# Substitutions in a minibinder against a universal stress protein

The target is a universal stress protein from Bradyrhizobium sp.

Target sequence: MATQRRSYETGHRPKCLVIVDDSAEADRAVYYASRWAVRSGGGVVMLRIIETEDQNQQWLGVADIMRAEAYEEANTALDRAAGRANGIAAITPERAIREGDPIEQILAAIDEDNDIAMLVLAA

Starting binder sequence: EIYRKRVKLEKFTYELLKALVERGPLFVKVIRSSSSDEYIDLLYDGENVFFNEDGTVEAPEVDLDQ

Predicted complex (target, then binder):
């Protein structure tokens, strides 16, 4: 057992993690998570992952410019998703941006936030 | 029988769920929609989830409105 959940402890509220990637699937996940938050009194965490599969981005002098652009795009996507969640459920989701392999970063996000009790995936 | 749902998942979703099972009591909601309606297919709680070699996942049926 690598991580102990604190979601239902006194003084903690459960949170639902949603991955924001601009897909129609992510939109459905945001909708479900927002409705769940209304029903449960819990929170929503929105995670945008910037994939860094290309070693060239780590080695090139222009990598800082491309990275800044990727962060701008990520923040725009999170703004849209958070606006949708607010419109659905009058909530203000927590927002996070992580870089790297999507599976590794999702796992790390869950490990670093013990209030996350649920992950919503639309398939 | 405790396991009555078997679901075929995309490779990414399958691998993510498999990695998540070691994180303890974490519910994973997989929503399936083939149209405009939201569709809730399955809920996992780690200890009752089995990952088959054919890429399907078996999980207990859980009523979310209990």
């Amino acid at each position: 057992m690598a991580t102990q959940r604190r979601s239902y402890e006194t003084g903690h509220r459960p949170k639902c993690l949603v991955i924001v990637d601009d897909s129609a699937e992510a939109d459905r996940a945001v909708y479900y998570a927002s409705r769940w938050a209304v029903r449960s009194g819990g929170g929503v965490v929105m995670l945008r992952i910037i994939e860094t599969e290309d070693q060239n981005q780590q080695w090139l002098g222009v990598a800082d410019i491309m990275r800044a652009e990727a962060y701008e795009e990520a923040n725009t996507a999170l703004d849209r998703a958070a606006g949708r969640a607010n419109g659905i459920a009058a909530i203000t989701p927590e927002r996070a941006i992580r870089e790297g392999d999507p599976i590794e970063q999702i796992l790390a996000a869950i490990d670093e936030d013990n209030d996350i009790a649920m992950l919503v995936l639309a398939a | 029988e405790i396991y009555r749902k078997r679901v075929k998942l995309e490779k990414f979703t399958y691998e993510l769920l498999k990695a998540l099972v070691e994180r303890g009591p974490l519910f994973v909601k997989v929503i399936r929609s083939s149209s405009s309606d939201e569709y809730i297919d399955l809920l996992y709680d780690g200890e009752n989830v089995f990952f088959n070699e054919d890429g399907t996942v078996e999980a207990p049926e859980v009523d979310l409105d209990q």

Every structure and outcome here is computed, and none has been confirmed by experiment.

## Leu16 to Ala, Glu22 to Lys, Ile40 to Gly

Problem: Is this variant predicted to bind worse than the starting design?

Solution: Yes, it is worse. Leu16, in the binder's first helix, originally rests against target Ile103, Ile106 and Leu121, while binder Glu22 and Ile40 make no lasting contact. The variant cannot be placed reliably. Alanine may leave a hydrophobic gap, but glycine could also loosen the binder's third strand.

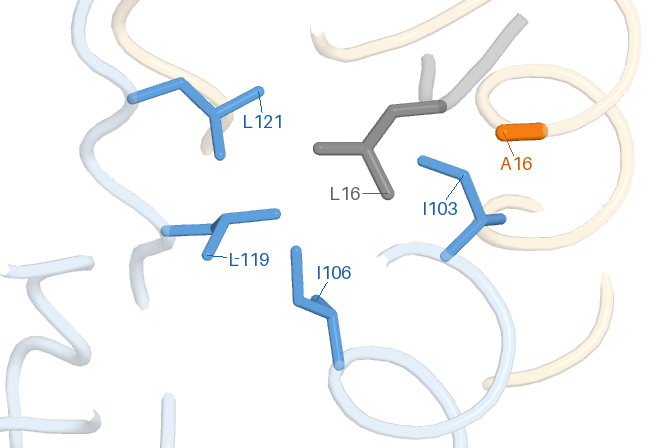
Leu16 to Ala, with the old side chain gray, the new one orange, and target Ile103, Ile106, Leu119 and Leu121 blue. Each close-up shows one of several predicted models, with close polar atoms joined by dashes; the text goes by what most predictions agree on, which may be fewer bonds.

## Leu16 to Tyr

Problem: Is Leu16 to Tyr predicted to improve on the starting design?

Solution: No, it is a step backward, again without a dependable binding position. Tyrosine's rigid ring and polar hydroxyl probably fit poorly among the aliphatic target side chains that accommodate leucine.

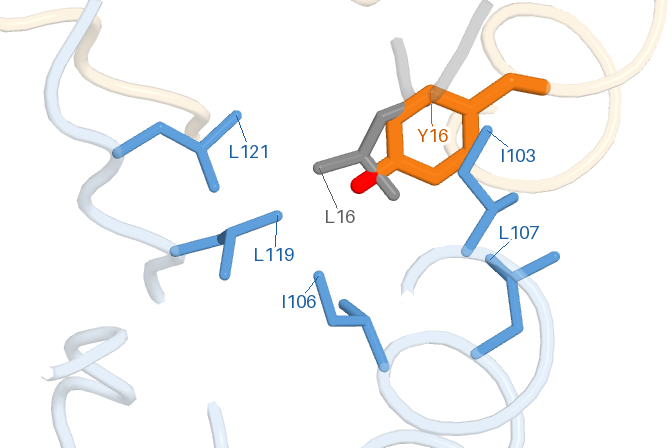
Leu16 to Tyr beside target Ile103, Ile106, Leu107 and Leu121.

## Leu16 to Pro, Arg23 to Lys, Glu38 to Asp

Problem: Would these substitutions make the binder better?

Solution: Probably not; it looks worse, and its placement is uncertain. The binder's helical Arg23 originally touches target Leu107 and forms a salt bridge with Asp111, while binder Glu38 has no regular partner. Proline disrupting the helix is a plausible cause, though it is not isolated.

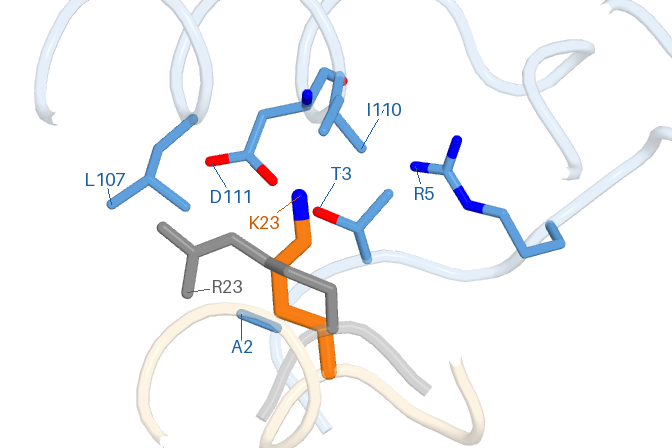
Arg23 to Lys, overlaid on the earlier pose, near target Leu107, Ile110 and Asp111.

## Leu26 to Ile

Problem: Is Leu26 to Ile an upgrade for predicted binding?

Solution: No, it is a sideways move. This binder loop residue keeps target Ile110 and Ala117 and trades Ile116 for Met118, so either hydrophobic shape seems to serve.

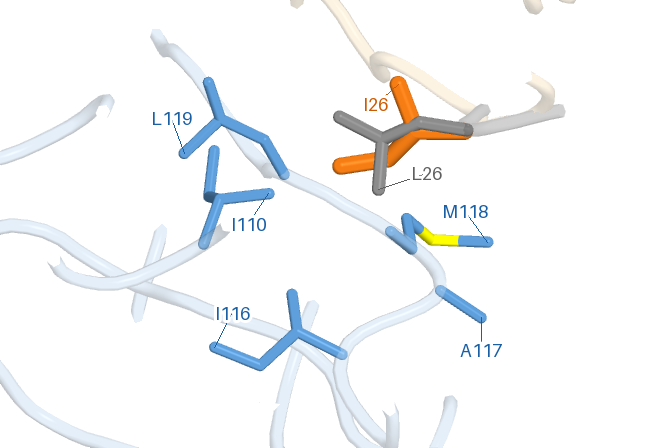
Leu26 to Ile among target Ile110, Ile116, Ala117 and Met118.

## Phe27 to Arg

Problem: Is Phe27 to Arg harmful or helpful to the modelled complex?

Solution: Neither; it is roughly neutral. In the binder's second strand, both residues lie against target Met118 and form backbone hydrogen bonds with Ala117 and Leu119. Strand pairing uses the main chain, which may explain why such different side chains are tolerated.

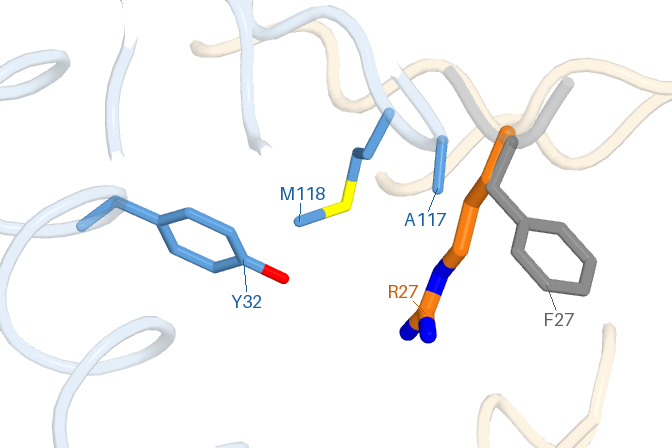
Phe27 to Arg near target Tyr32, Ala117 and Met118.

## Leu64 to Ile

Problem: Is the Leu64 to Ile variant expected to bind worse?

Solution: No, it is equivalent. Neither side chain in this loop near the binder's end holds a contact with the target, so there seems little to gain or lose.

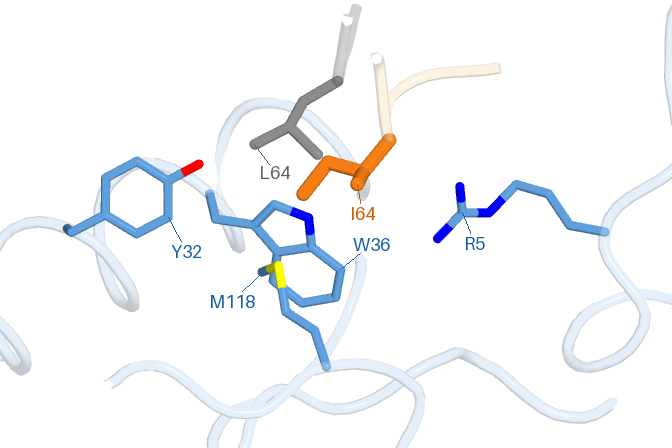
Leu64 to Ile, with the old binder overlaid on the new pose, near target Tyr32, Trp36 and Met118.

## Arg23 to Asn, Lys29 to Leu, Asp65 to Asn

Problem: Is this variant predicted to improve on the starting design?

Solution: No, the two are roughly equal. Binder positions 23 and 65 lose their salt bridges to target Asp111 and Arg39. Second-strand Lys29 touches target Tyr32 and Val120 and pairs with the backbone of Leu119 and Leu121, whereas its replacement only leans on Leu119. The binder shifts, and new contacts from its residues 26 and 27 may offset the losses.

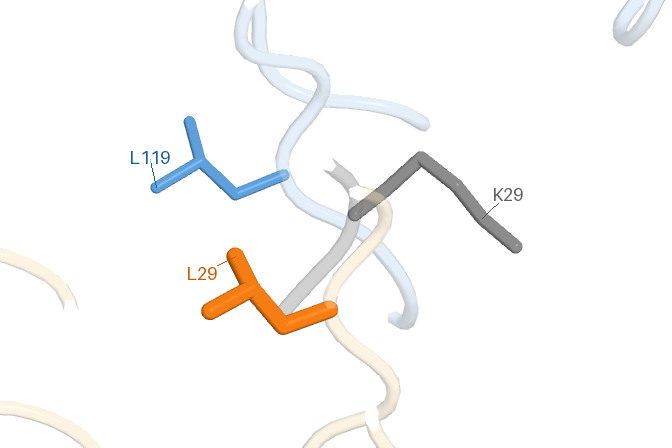
Lys29 to Leu beside target Leu119, with the old binder overlaid on the new pose.

## Leu20 to Asn, Phe27 to Tyr, Glu38 to Asn

Problem: Would this combination make a better binder?

Solution: Probably not; it looks worse, and no convincing arrangement emerges. The binder's helical Leu20 originally covers target Leu107, a role that polar asparagine is likely to fill badly. The two strand substitutions may also contribute.

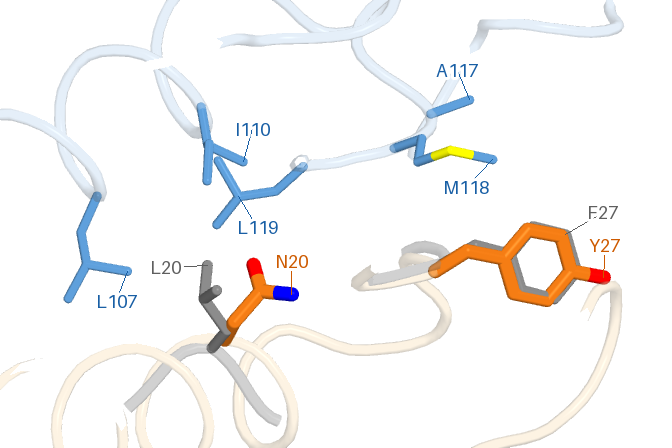
Phe27 to Tyr and Leu20 to Asn near target Leu107, Ile110 and Met118.

## Leu16 to Gln, Ile31 to Lys

Problem: Is this pair an upgrade for predicted binding?

Solution: No, it is a downgrade, with no reliable placement. Ile31, in the binder's second strand, originally meets target Tyr32 and Val120 and pairs with the backbone of Leu121 and Ala123. Both substitutions bring polar groups to hydrophobic contacts, so either could be responsible.

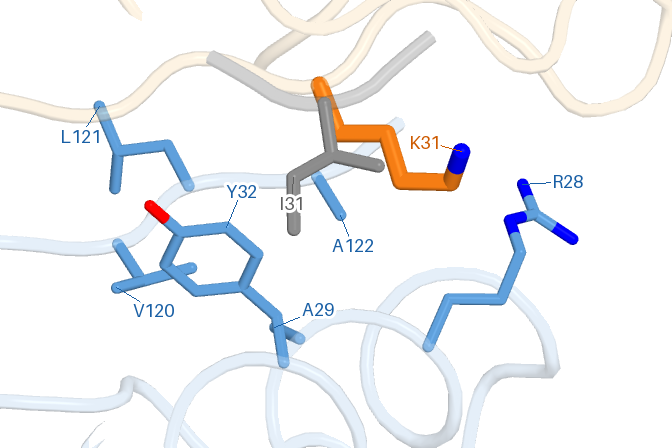
Ile31 to Lys near target Arg28, Ala29, Tyr32 and Val120.

## Arg32 to Tyr

Problem: Does Arg32 to Tyr harm or help the modelled complex?

Solution: Neither; it is about neutral. Tyrosine in the binder's second strand settles against target Ala123, which arginine only grazes, but binder Phe27 loses target Met118. These changes may cancel, and the starting design remains the best design so far.

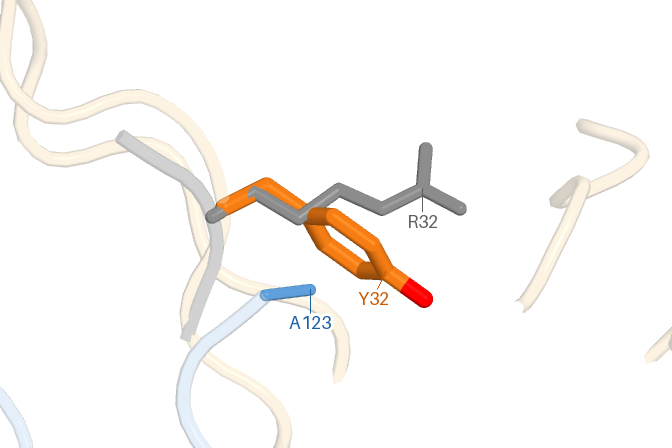
Binder Arg32 to Tyr beside target Ala123.

## Leu26 to Ile, Phe27 to Arg, Lys29 to Leu

Problem: Is this variant predicted to bind worse than the best design so far?

Solution: No, it is better, and all three substitutions carry forward. Binder Leu29 keeps lysine's backbone bonds and its contacts with target Tyr32 and Val120, and adds Met118. Binder Ile26 touches target Arg5, Ile110 and Met118, while binder Arg27 preserves the strand pairing. The first two substitutions are neutral alone, which suggests that leucine suits this nonpolar surface, though it may need its companions.

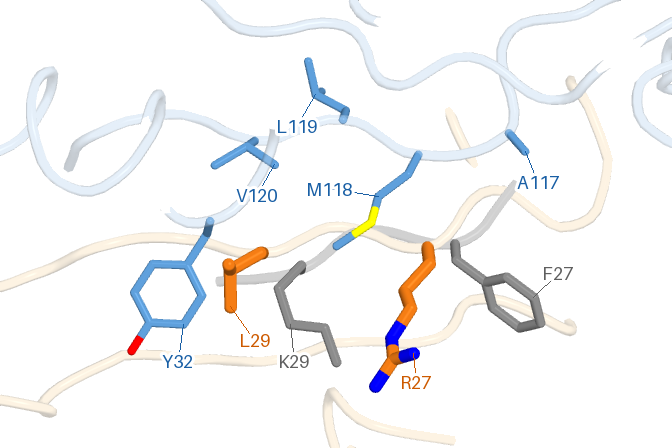
Lys29 to Leu and Phe27 to Arg near target Tyr32, Met118 and Val120.

## Ser34 to Asp

Problem: Is Ser34 to Asp predicted to improve on the best design so far?

Solution: Yes, it is an improvement and is kept. Serine in the binder's second strand touches target Ala24 and Glu25, whereas aspartate has no lasting partner. Binder Ser33 and Tyr39 gain contacts while Leu29 and Ser36 lose some, leaving the benefit unexplained.

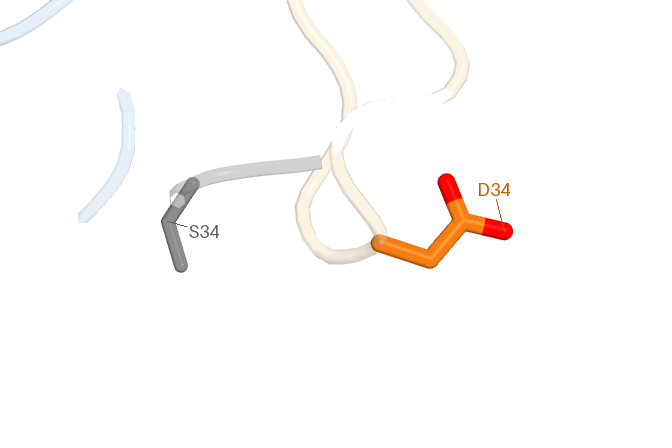
Ser34 to Asp, with no target residue close enough to draw.

## Arg23 to His

Problem: Would Arg23 to His make the binder better?

Solution: Probably not; it looks worse. Histidine still touches target Leu107 and Asp111, but a hydrogen bond replaces the salt bridge. Being shorter and mostly uncharged, it probably complements the aspartate less well.

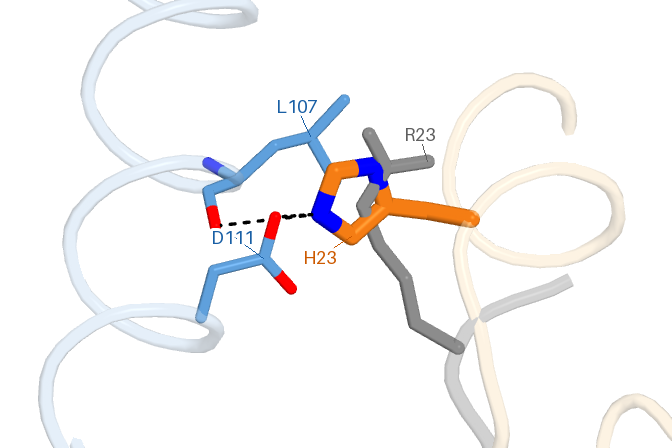
Arg23 to His beside target Leu107 and Asp111.

## Pro25 to Gly, Glu47 to Asp

Problem: Are these substitutions an upgrade for predicted binding?

Solution: No, they are a downgrade. Both lie in binder loops: Gly25 gains a backbone hydrogen bond to target Arg5, and position 47 stays unengaged. Binder Ile31 trades target Glu25 and Ala29 for Tyr32. Glycine's flexibility may carry a cost, but the contacts give no clear cause.

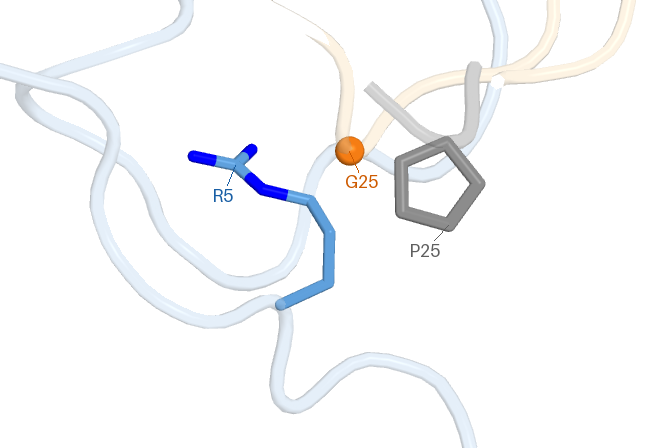
Pro25 to Gly beside target Arg5.

## Arg23 to Asn, Val30 to Ile, Asp37 to Val

Problem: Is this combination harmful or helpful to the modelled complex?

Solution: Probably harmful. Binder Asn23 gives up the salt bridge to target Asp111, and third-strand Val37 exchanges one with target Arg28 for contact with Tyr32. Binder position 30 only skims the target either way. The lost charge pairs may account for the result.

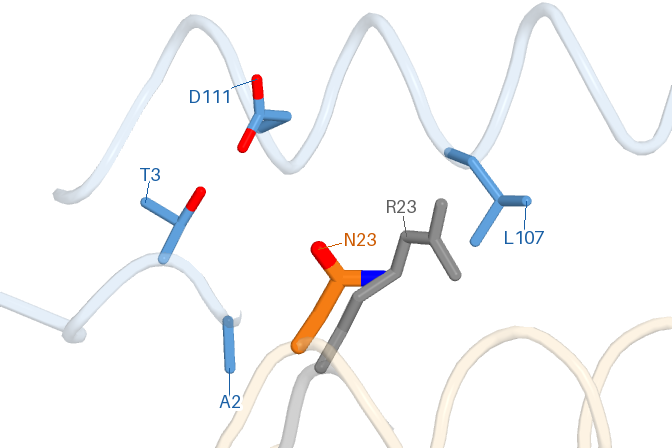
Arg23 to Asn near target Ala2, Thr3, Leu107 and Asp111.

## Tyr44 to Ile, Leu64 to Ile

Problem: Is this variant expected to bind worse than the best design so far?

Solution: No, it is better, and both substitutions are kept. Binder position 44, in the third strand, has no persistent contact before or after, and position 64 moves from brushing target Tyr32 to brushing Arg39. Binder Leu29, Val30 and Ile31 gain target Met118, Ala123 and Tyr32, respectively. The effect may be indirect, through a better seated second strand.

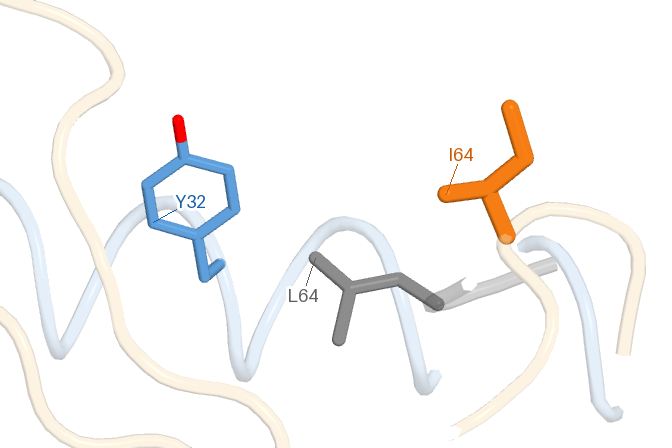
Leu64 to Ile near target Tyr32.

## Leu16 to Asp, Arg23 to Gln, Pro25 to Lys

Problem: Is this variant a predicted improvement?

Solution: No, it is a large step backward, and the binder shifts. Binder Leu16 reaches target Ile103, Ile106 and Leu107, but aspartate retains only Ile103. Binder Gln23 loses the salt bridge, while position 25 still just grazes target Arg5. A charge on the hydrophobic patch probably compounds the loss of the ion pair.

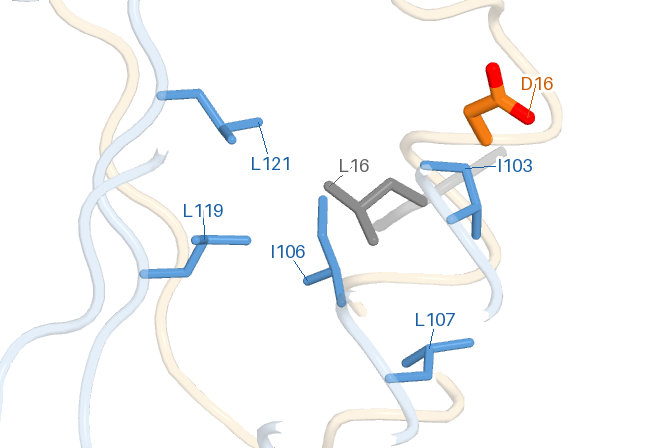
Leu16 to Asp near target Ile103, Ile106, Leu107 and Leu121.

## Pro25 to Gly, Ser33 to Lys, Glu47 to Asp

Problem: Would these substitutions make the binder better?

Solution: Probably, yes: the prediction improves, and all three are kept. Binder Gly25 lightly touches target Arg5 and Ala117, second-strand Lys33 brushes target Glu25 as serine does, and binder Asp47 stays unengaged. Target Arg28 gains a salt bridge with binder Asp41 and contacts with binder Tyr39 and Ile64. The two loop substitutions fare worse without Lys33, hinting that its charge helps near target Glu25, but that comparison involves an earlier design.

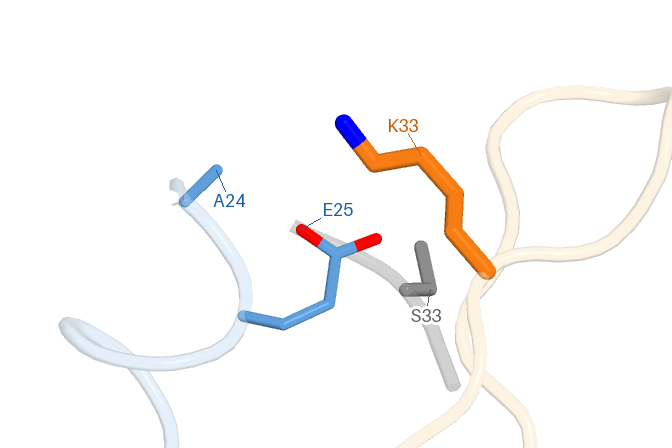
Ser33 to Lys near target Ala24 and Glu25.

## What this target wants from a binder

The last variant is the best overall and is predicted to be far better than the start. It carries Pro25 to Gly, Leu26 to Ile, Phe27 to Arg, Lys29 to Leu, Ser33 to Lys, Ser34 to Asp, Tyr44 to Ile, Glu47 to Asp and Leu64 to Ile.

Final binder sequence: EIYRKRVKLEKFTYELLKALVERGGIRVLVIRKDSSDEYIDLLIDGDNVFFNEDGTVEAPEVDIDQ

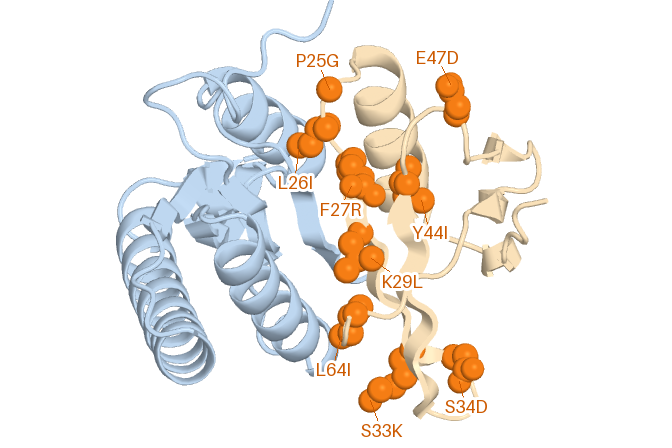
The final complex, with the target pale blue, the binder pale orange and the substituted side chains as orange spheres.

The predictions favor a hydrophobic helix face, with binder Phe12, Leu16 and Leu20 covering target Ile103, Ile106, Leu107 and Ile110. At its edge, they favor arginine at binder position 23, paired with target Asp111.

They also favor a strand whose backbone, at binder positions 27, 29 and 31, pairs with target Ala117, Leu119, Leu121 and Ala123. Binder position 27 accepts phenylalanine or arginine, while aliphatic side chains appear to suit 26, 29 and 31. In the final model, binder Asp41 and Asp65 add salt bridges to target Arg28 and Arg35, and binder Ile64 rests on target Tyr31 and Tyr32.

The predictions argue against replacing binder Leu16 or Arg23 and, on the evidence of combined substitutions only, against polar residues at 20 and 31. Substitutions that are neutral or harmful in one setting can belong to an improved design in another, so each needs judging alongside its companions.